# Side-chain swaps in a minibinder for Stage III sporulation protein AH

The surface this binder covers centres on a threonine-rich loop of the target, Stage III sporulation protein AH from Proteinivorax, with charged and hydrophobic residues nearby. The 91-residue minibinder lays its third strand along the loop, with its second helix at one end. All structures and outcomes described here are computed, and none has been measured.

Target sequence: MIHIVIINIKNPTKQVYKDLLAVAFEVCDIFVLVVRKDLDKNDSLNTILQRLEPFLIKSREQSKWPGTTTYGEEPVAKVHYYRTDNAAKDILIQAADSLYKWIQPELPEDLSFLKREKEWLINTSHEKDCLIITNEKAEINNIVNIEGIKTKMEKIEG

Starting binder sequence: MREPAIRINLTERVLTPEELEEIVARVVDEGEWIESPVEIRLRREVDEELYRRLLEILRRRRPDVENPEIEVMNRKIGEGVYHTIITVARR

A model of the two together, with the target as the first chain:
Amino acid sequence: MIHIVIINIKNPTKQVYKDLLAVAFEVCDIFVLVVRKDLDKNDSLNTILQRLEPFLIKSREQSKWPGTTTYGEEPVAKVHYYRTDNAAKDILIQAADSLYKWIQPELPEDLSFLKREKEWLINTSHEKDCLIITNEKAEINNIVNIEGIKTKMEKIEG
Amino acid sequence: MREPAIRINLTERVLTPEELEEIVARVVDEGEWIESPVEIRLRREVDEELYRRLLEILRRRRPDVENPEIEVMNRKIGEGVYHTIITVARR
């Protein structure tokens, strides 16, 4: 039986944030940043997006991204998909000290991570909600053993 | 915009689709959304079919308003658990 675990991370800030990114960059091959059109304040995002451009895989206008589904007349966001390169990790660590800081207008929305096209880390910054979804014991151990991390876990039975 | 003029928080329980339709109909009729967005926060997912029914309510009840919109944002916060925001506004 395969057990899927949802790990709610209570404090993805400061050193915990850096350590979470280190695990995410080891486990995942893609990170996602979202620019909502209704929140875009012109030039505030140009610097971070330019710094991350070398790692850009694709950009799509979308109504959906990790953890979020929207409906409306037009796609509400431009969703950027990036390779989890260590140089990109350094940029993410320099740009913020918390997953919850990934909010427009200062930064793109909802920094999230994919493992082989499956949602692995879902961060909804406005909700202050950070979830990791995994069925790998090694990944669970690497997360819960982060110094200072506060988690709540939920098993999903198949 | 992060701060709408009016927020309606209905997260204490999971509404039925019919209850949500009735609330949206009232919001649409009252018309405060025409000047400033009205945001409805709830604990249920709004799927595409329910979204289209809400949009139909808006269009049927306020054909007098130009460019009326309903936007839905479903945020997954657990297995089968959602925080959903419905925004009624004029574009």
């Amino acid at each position: 039986m395969i057990h899927i675990v949802i790990i709610n991370i209570k404090n993805p800030t400061k050193q915990v944030y850096k350590d979470l990114l280190a695990v995410a960059f080891e486990v995942c091959d893609i990170f996602v940043l979202v620019v909502r059109k209704d929140l875009d304040k012109n030039d505030s995002l140009n610097t971070i997006l330019q710094r991350l451009e070398p790692f850009l895989i694709k950009s799509r206008e979308q109504s959906k991204w990790p953890g979020t589904t929207t409906y409306g007349e037009e796609p509400v966001a431009k969703v950027h998909y990036y390779r989890t390169d260590n140089a990109a990790k350094d940029i993410l660590i320099q740009a913020a000290d918390s997953l919850y800081k990934w909010i427009q207008p200062e930064l793109p929305e909802d920094l999230s991570f994919l493992k082989r096209e499956k949602e692995w880390l879902i961060n909804t910054s406005h909700e202050k909600d950070c979830l990791i979804i995994t069925n790998e014991k090694a990944e669970i151990n690497n997360i819960v053993n982060i110094e200072g991390i506060k988690t709540k876990m939920e098993k999903i039975e198949g | 915009m992060r701060e709408p003029a009016i927020r309606i928080n209905l997260t204490e329980r999971v509404l039925t689709p019919e209850e949500l339709e009735e609330i949206v109909a009232r919001v649409v009729d009252e018309g405060e959304w025409i000047e400033s967005p009205v945001e409805i926060r709830l604990r249920r997912e709004v799927d595409e079919e329910l979204y289209r029914r809400l949009l139909e309510i808006l269009r049927r009840r306020r054909p007098d308003v130009e460019n009326p919109e309903i936007e839905v944002m479903n945020r997954k916060i657990g297995e089968g658990v959602y925080h959903t925001i419905i925004t009624v506004a004029r574009r």

## Leucine in place of Lys76

Q: The binder's Lys76, in the third strand, rests on the target's Gly67 and pairs backbones with it. Is leucine here predicted to compromise recognition?

A: No, predicted recognition improves on the starting design, and the swap is kept. Leucine makes the same contacts, so they do not explain the gain.

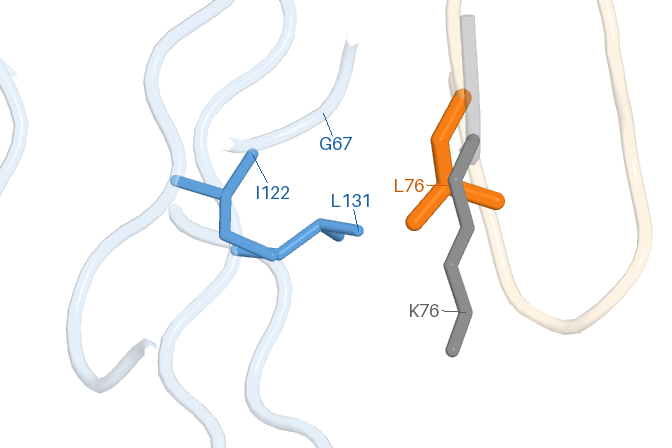
Leucine (orange) in place of Lys76 (gray), with the target's Gly67, Ile122 and Leu131 in blue. The close-ups each come from a single predicted structure, whose polar contacts are dashed; the text counts only contacts that most of the models share.

## Valine in place of Arg75

Q: The binder's neighbouring Arg75 forms a salt bridge with the target's Asp110, hydrogen-bonds to Thr68 and touches Thr124, while lying near the like-charged Arg36. Could you tell me whether valine improves predicted affinity?

A: No, predicted affinity drops far below that of the best design so far, and arginine stays. No reliable placement emerges for this binder. Arginine's polar contacts probably outweigh any repulsion.

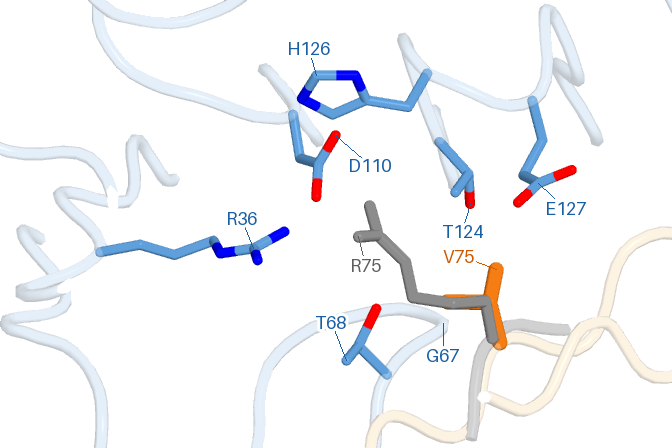
Valine in place of Arg75, overlaid on the earlier complex, with target residues including Arg36, Thr68 and Asp110.

## Arginine in place of Tyr51

Q: Tyr51, in the binder's second helix, lies against the target's Tyr71 and Gly72. Is the arginine variant predicted to bind more tightly than the best design so far?

A: No, it is expected to bind less tightly and is set aside. Arginine reaches the same residues, but the backbone of the binder's Glu48 loses its hydrogen bond to the target's Tyr71. The binder's aromatic ring may help position that tyrosine.

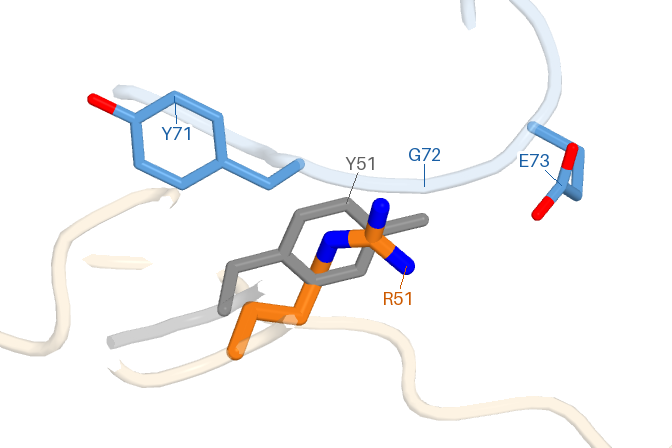
Arginine in place of Tyr51, with the target's Tyr71, Gly72 and Glu73.

## Proline in place of Glu79

Q: Glu79, in a binder loop, touches the target's Ile6 and Ile156. After a swap to proline, how well is the design expected to bind?

A: Probably better than before, by the prediction, so proline joins Leu76 in the best design so far. It keeps those contacts and also meets the target's Glu154. Removing a negative charge beside an acidic residue and hydrophobic side chains plausibly helps.

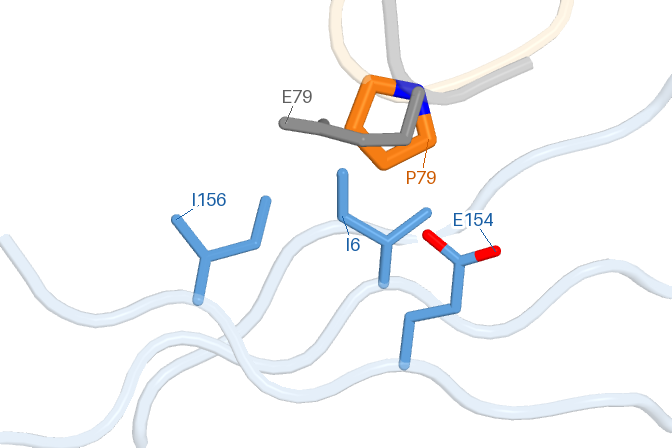
Proline in place of Glu79, with the target's Ile6, Glu154 and Ile156.

## Leucine in place of Asn74

Q: Asn74, in the binder's third strand, pairs backbones with the target's Thr69, and its side chain hydrogen-bonds to that backbone too. Does leucine compromise modelled recognition?

A: Yes, modelled recognition is compromised, and asparagine stays. Leucine keeps the pairing and touches the target's Thr69 and Tyr71, but cannot supply the side-chain hydrogen bond, a likely cause of the decline. The binder's Met73 also loses contact with the target's Trp65.

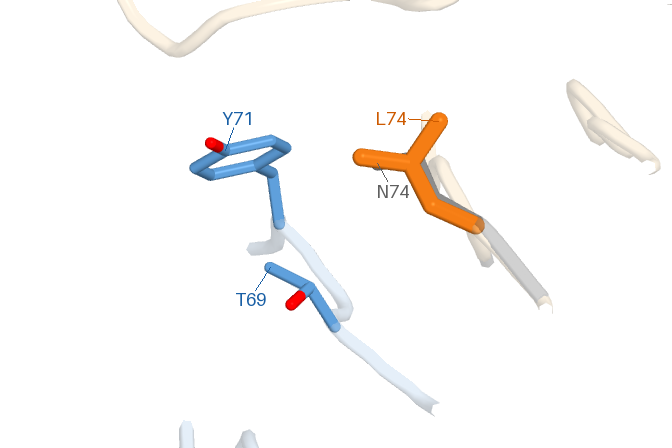
Leucine in place of Asn74, with the target's Thr69 and Tyr71.

## Asparagine in place of Val72, histidine in place of Ile77

Q: On the same binder strand, Val72 pairs backbones with the target's Tyr71, and Ile77 leans on the target's Glu127 and Asp129. Would you tell me whether asparagine and histidine, respectively, improve computed affinity?

A: No, computed affinity drops sharply, and neither is kept. Asparagine hydrogen-bonds to the backbone of Tyr71 and histidine to Asp129. However, the target's Tyr71 loses its backbone pairing and its bond to the binder's Glu48. That disruption may be responsible, though neither swap can be blamed alone.

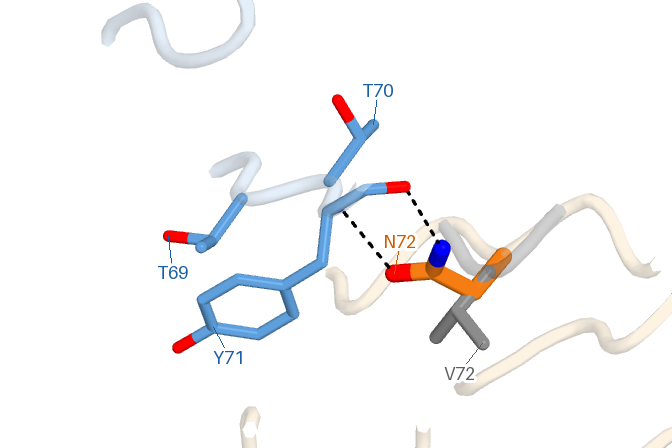
Asparagine in place of Val72, with the target's Thr69, Thr70 and Tyr71.

## Lysine in place of Glu48, glutamate in place of Tyr51

Q: The binder's helical residues Glu48 and Tyr51 both press against the target's Tyr71. With lysine and glutamate, respectively, is binding predicted to be tighter than in the best design so far?

A: No, predicted binding is far weaker, and the pair is discarded. The modelled complex is too uncertain to show new contacts. A disturbed seat for Tyr71 is plausible, but the swaps' effects cannot be separated.

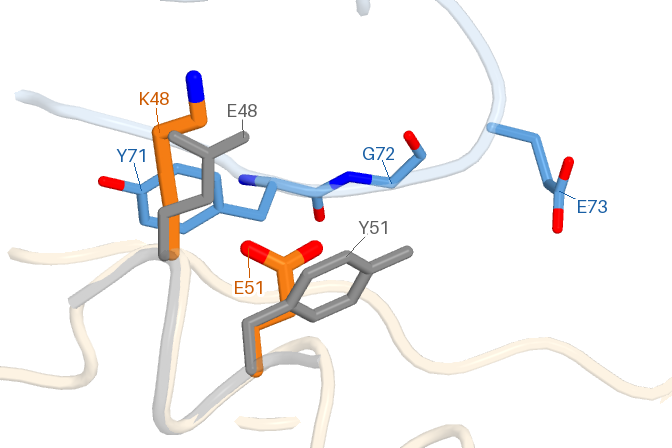
Lysine in place of Glu48 and glutamate in place of Tyr51, overlaid on the earlier complex, with the target's Tyr71, Gly72 and Glu73.

## Serine in place of Glu71

Q: The binder's Glu71, in the third strand, only grazes the target's Tyr71. After a swap to serine, how well is the design expected to bind?

A: Probably about as well as before, the prediction suggests, and the swap is not adopted. Serine just brushes the target's Tyr71 and Gly72, so little appears to be gained or lost.

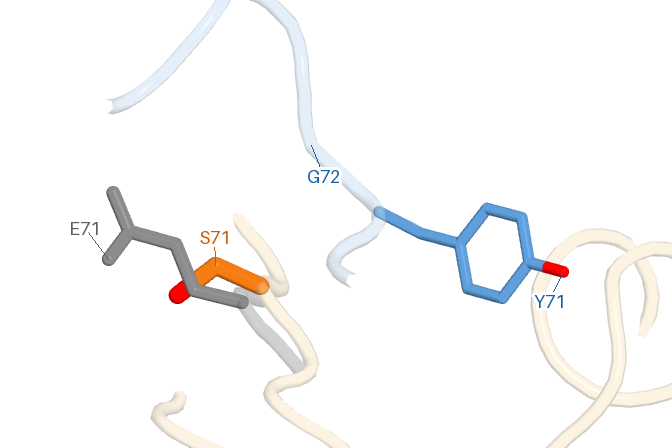
Serine in place of Glu71, with the target's Tyr71 and Gly72.

## Lysine in place of Met73

Q: Met73, in the binder's third strand, nestles among the target's Arg36, Trp65, Thr68 and Thr70. Does lysine compromise predicted recognition?

A: Yes, predicted recognition suffers badly, and methionine stays. Lysine still touches the threonines but loses Trp65 and brings a positive charge near Arg36. The binder's Arg75 and Ile77 also lose some packing. This site probably prefers an uncharged, hydrophobic side chain.

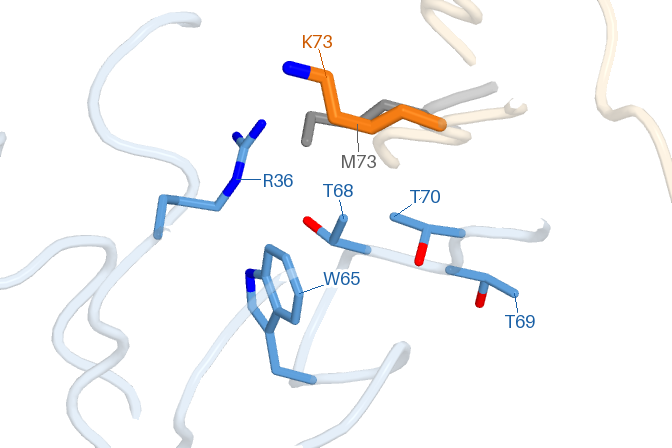
Lysine in place of Met73, with target residues including Arg36, Trp65, Thr68 and Thr70.

## Leucine in place of Tyr51

Q: The binder's Tyr51 sits against the target's Tyr71. May I ask whether leucine, hydrophobic but not aromatic, improves modelled affinity?

A: No, modelled affinity drops steeply, and tyrosine remains. Leucine still meets Tyr71, but hydrogen bonds are lost from the binder's Glu48 to that residue and from the binder's Asn74 side chain to the target's Thr69. Together with the arginine result, this suggests that the ring's shape supports the surrounding bonds.

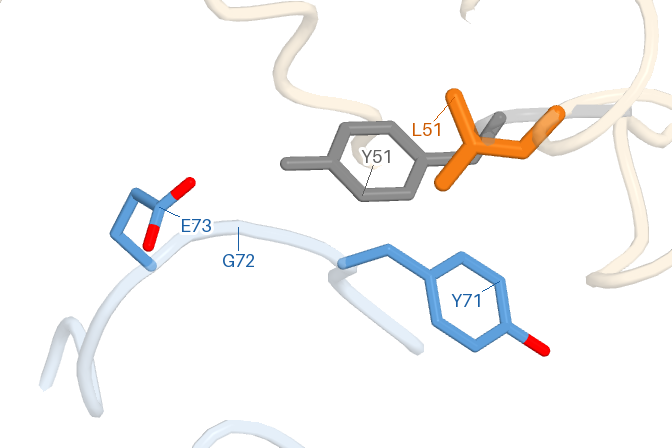
Leucine in place of Tyr51, with the target's Tyr71, Gly72 and Glu73.

## Leucine in place of Arg2, phenylalanine in place of Glu69

Q: The binder's Arg2, in a loop, has no lasting target contact, and its Glu69, in the third strand, skims the target's Glu73. With leucine and phenylalanine, respectively, is it predicted to bind more tightly than the best design so far?

A: No, it is expected to bind about as tightly, and neither swap is carried forward. Neither new side chain settles against the target, which probably accounts for the similar result.

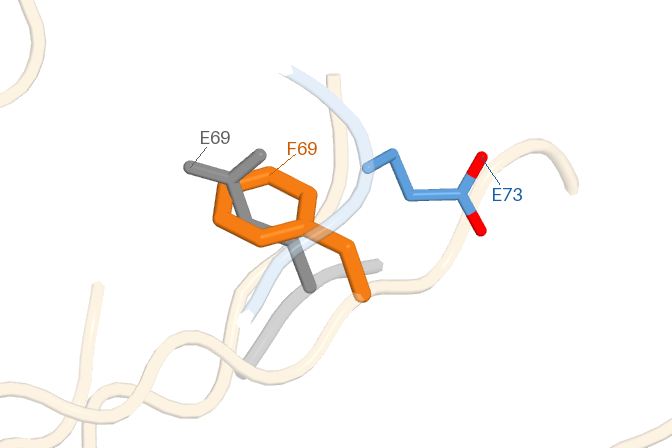
Phenylalanine in place of Glu69, with the target's Glu73.

## Isoleucine in place of Asp47

Q: Asp47, in the loop before the binder's second helix, makes only glancing contact with the target's Tyr71. After a swap to isoleucine, how well is the design expected to bind?

A: Probably far less well, according to the prediction, so aspartate stays. The binder's position becomes uncertain, which so faint a contact does not explain. Aspartate often caps the start of a helix, and here it may steady the one carrying the binder's Glu48 and Tyr51.

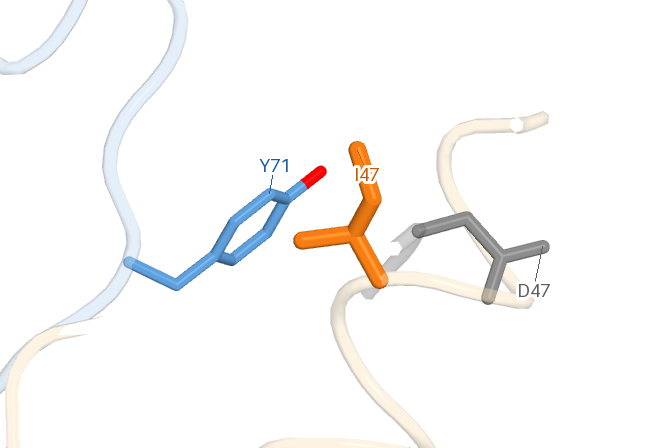
Isoleucine in place of Asp47, with the target's Tyr71.

## Valine in place of Arg75, with Pro79 present

Q: In the best design so far, which now carries Pro79, Arg75 still engages the target's Asp110, Thr68 and Thr124. Does valine compromise predicted recognition in this setting?

A: Yes, predicted recognition is compromised, though less severely than earlier, and arginine again stays. Valine retains only the contact with Thr124. Losing the salt bridge and hydrogen bond is the likely cost.

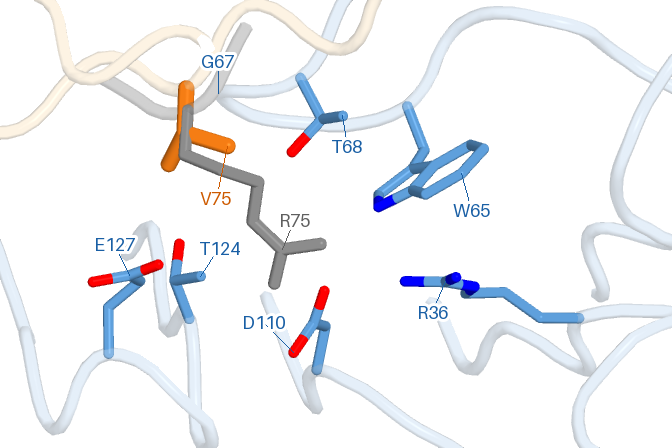
Valine in place of Arg75, with target residues including Thr68, Asp110 and Thr124.

## Alanine in place of Pro79

Q: The binder's Pro79 lies on the target's Ile6, Glu154 and Ile156. Could you say whether alanine improves computed affinity?

A: No, computed affinity is about steady, and proline is retained. Alanine touches only Glu154, so the earlier gain here probably owes more to removing glutamate than to proline's ring.

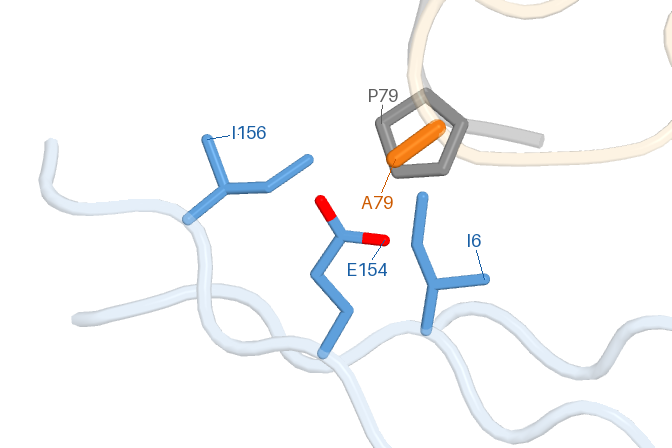
Alanine in place of Pro79, with the target's Ile6, Glu154 and Ile156.

## Lysine in place of Glu3, arginine in place of Glu71

Q: The binder's Glu3, in a loop, makes no persistent target contact, and its Glu71 brushes the target's Tyr71. With lysine and arginine, respectively, is it predicted to bind more tightly than the best design so far?

A: Yes, predicted binding is tighter, and both swaps are kept. Lysine finds no regular partner and arginine only grazes Tyr71, so the contacts offer no explanation. A more positive binder may suit the site's acidic residues, but neither swap can take the credit alone.

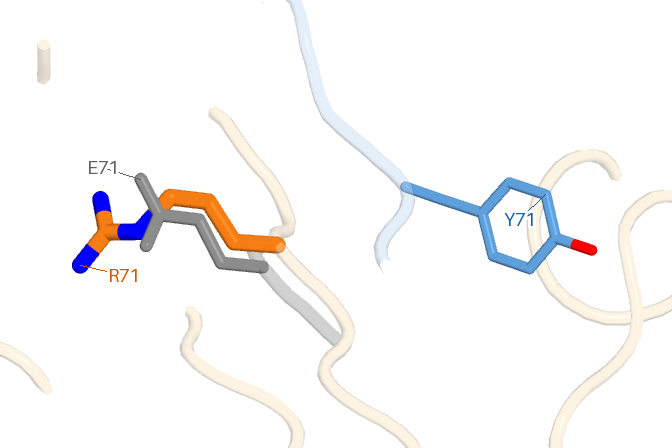
Arginine in place of Glu71, with the target's Tyr71.

## What this target wants from a binder

The best design overall carries Lys3, Arg71, Leu76 and Pro79. It is predicted to bind far better than the starting design, and its interface is modelled with confidence.

Final binder sequence: MRKPAIRINLTERVLTPEELEEIVARVVDEGEWIESPVEIRLRREVDEELYRRLLEILRRRRPDVENPEIRVMNRLIGPGVYHTIITVARR

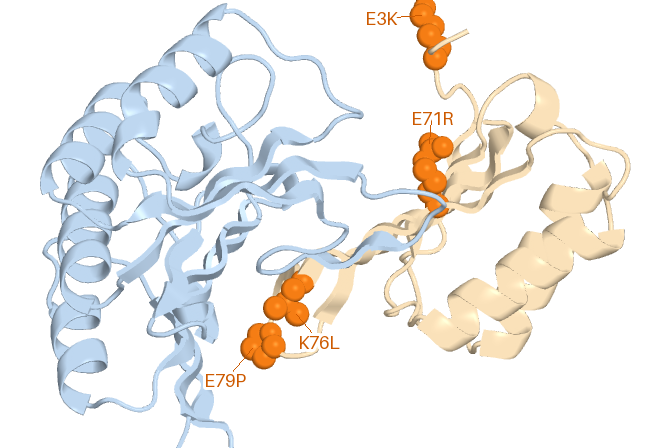
The whole final complex, with the target pale blue, the binder pale orange and side chains that differ from the start as orange spheres.

The predictions favor a binder strand that pairs backbones with the target's Gly67, Thr69 and Tyr71 through binder positions 76, 74 and 72. Along it, they prefer uncharged Met73 against the target's Trp65 and Arg36, hydrogen-bonding Asn74 beside the target's Thr69, and long, positive Arg75 reaching the target's Asp110. In the binder's second helix, they favor aromatic Tyr51 next to the target's Tyr71, with the binder's Asp47 and the backbone hydrogen bond from its Glu48 preserved.

Elsewhere on the binder, they favor leucine over lysine at 76, proline or alanine over glutamate at 79, and Lys3 together with Arg71. They argue against a positive charge at 73, hydrophobic replacements for the polar residues at 47, 74 and 75, loss of the ring at 51, and making Val72 and Ile77 polar together.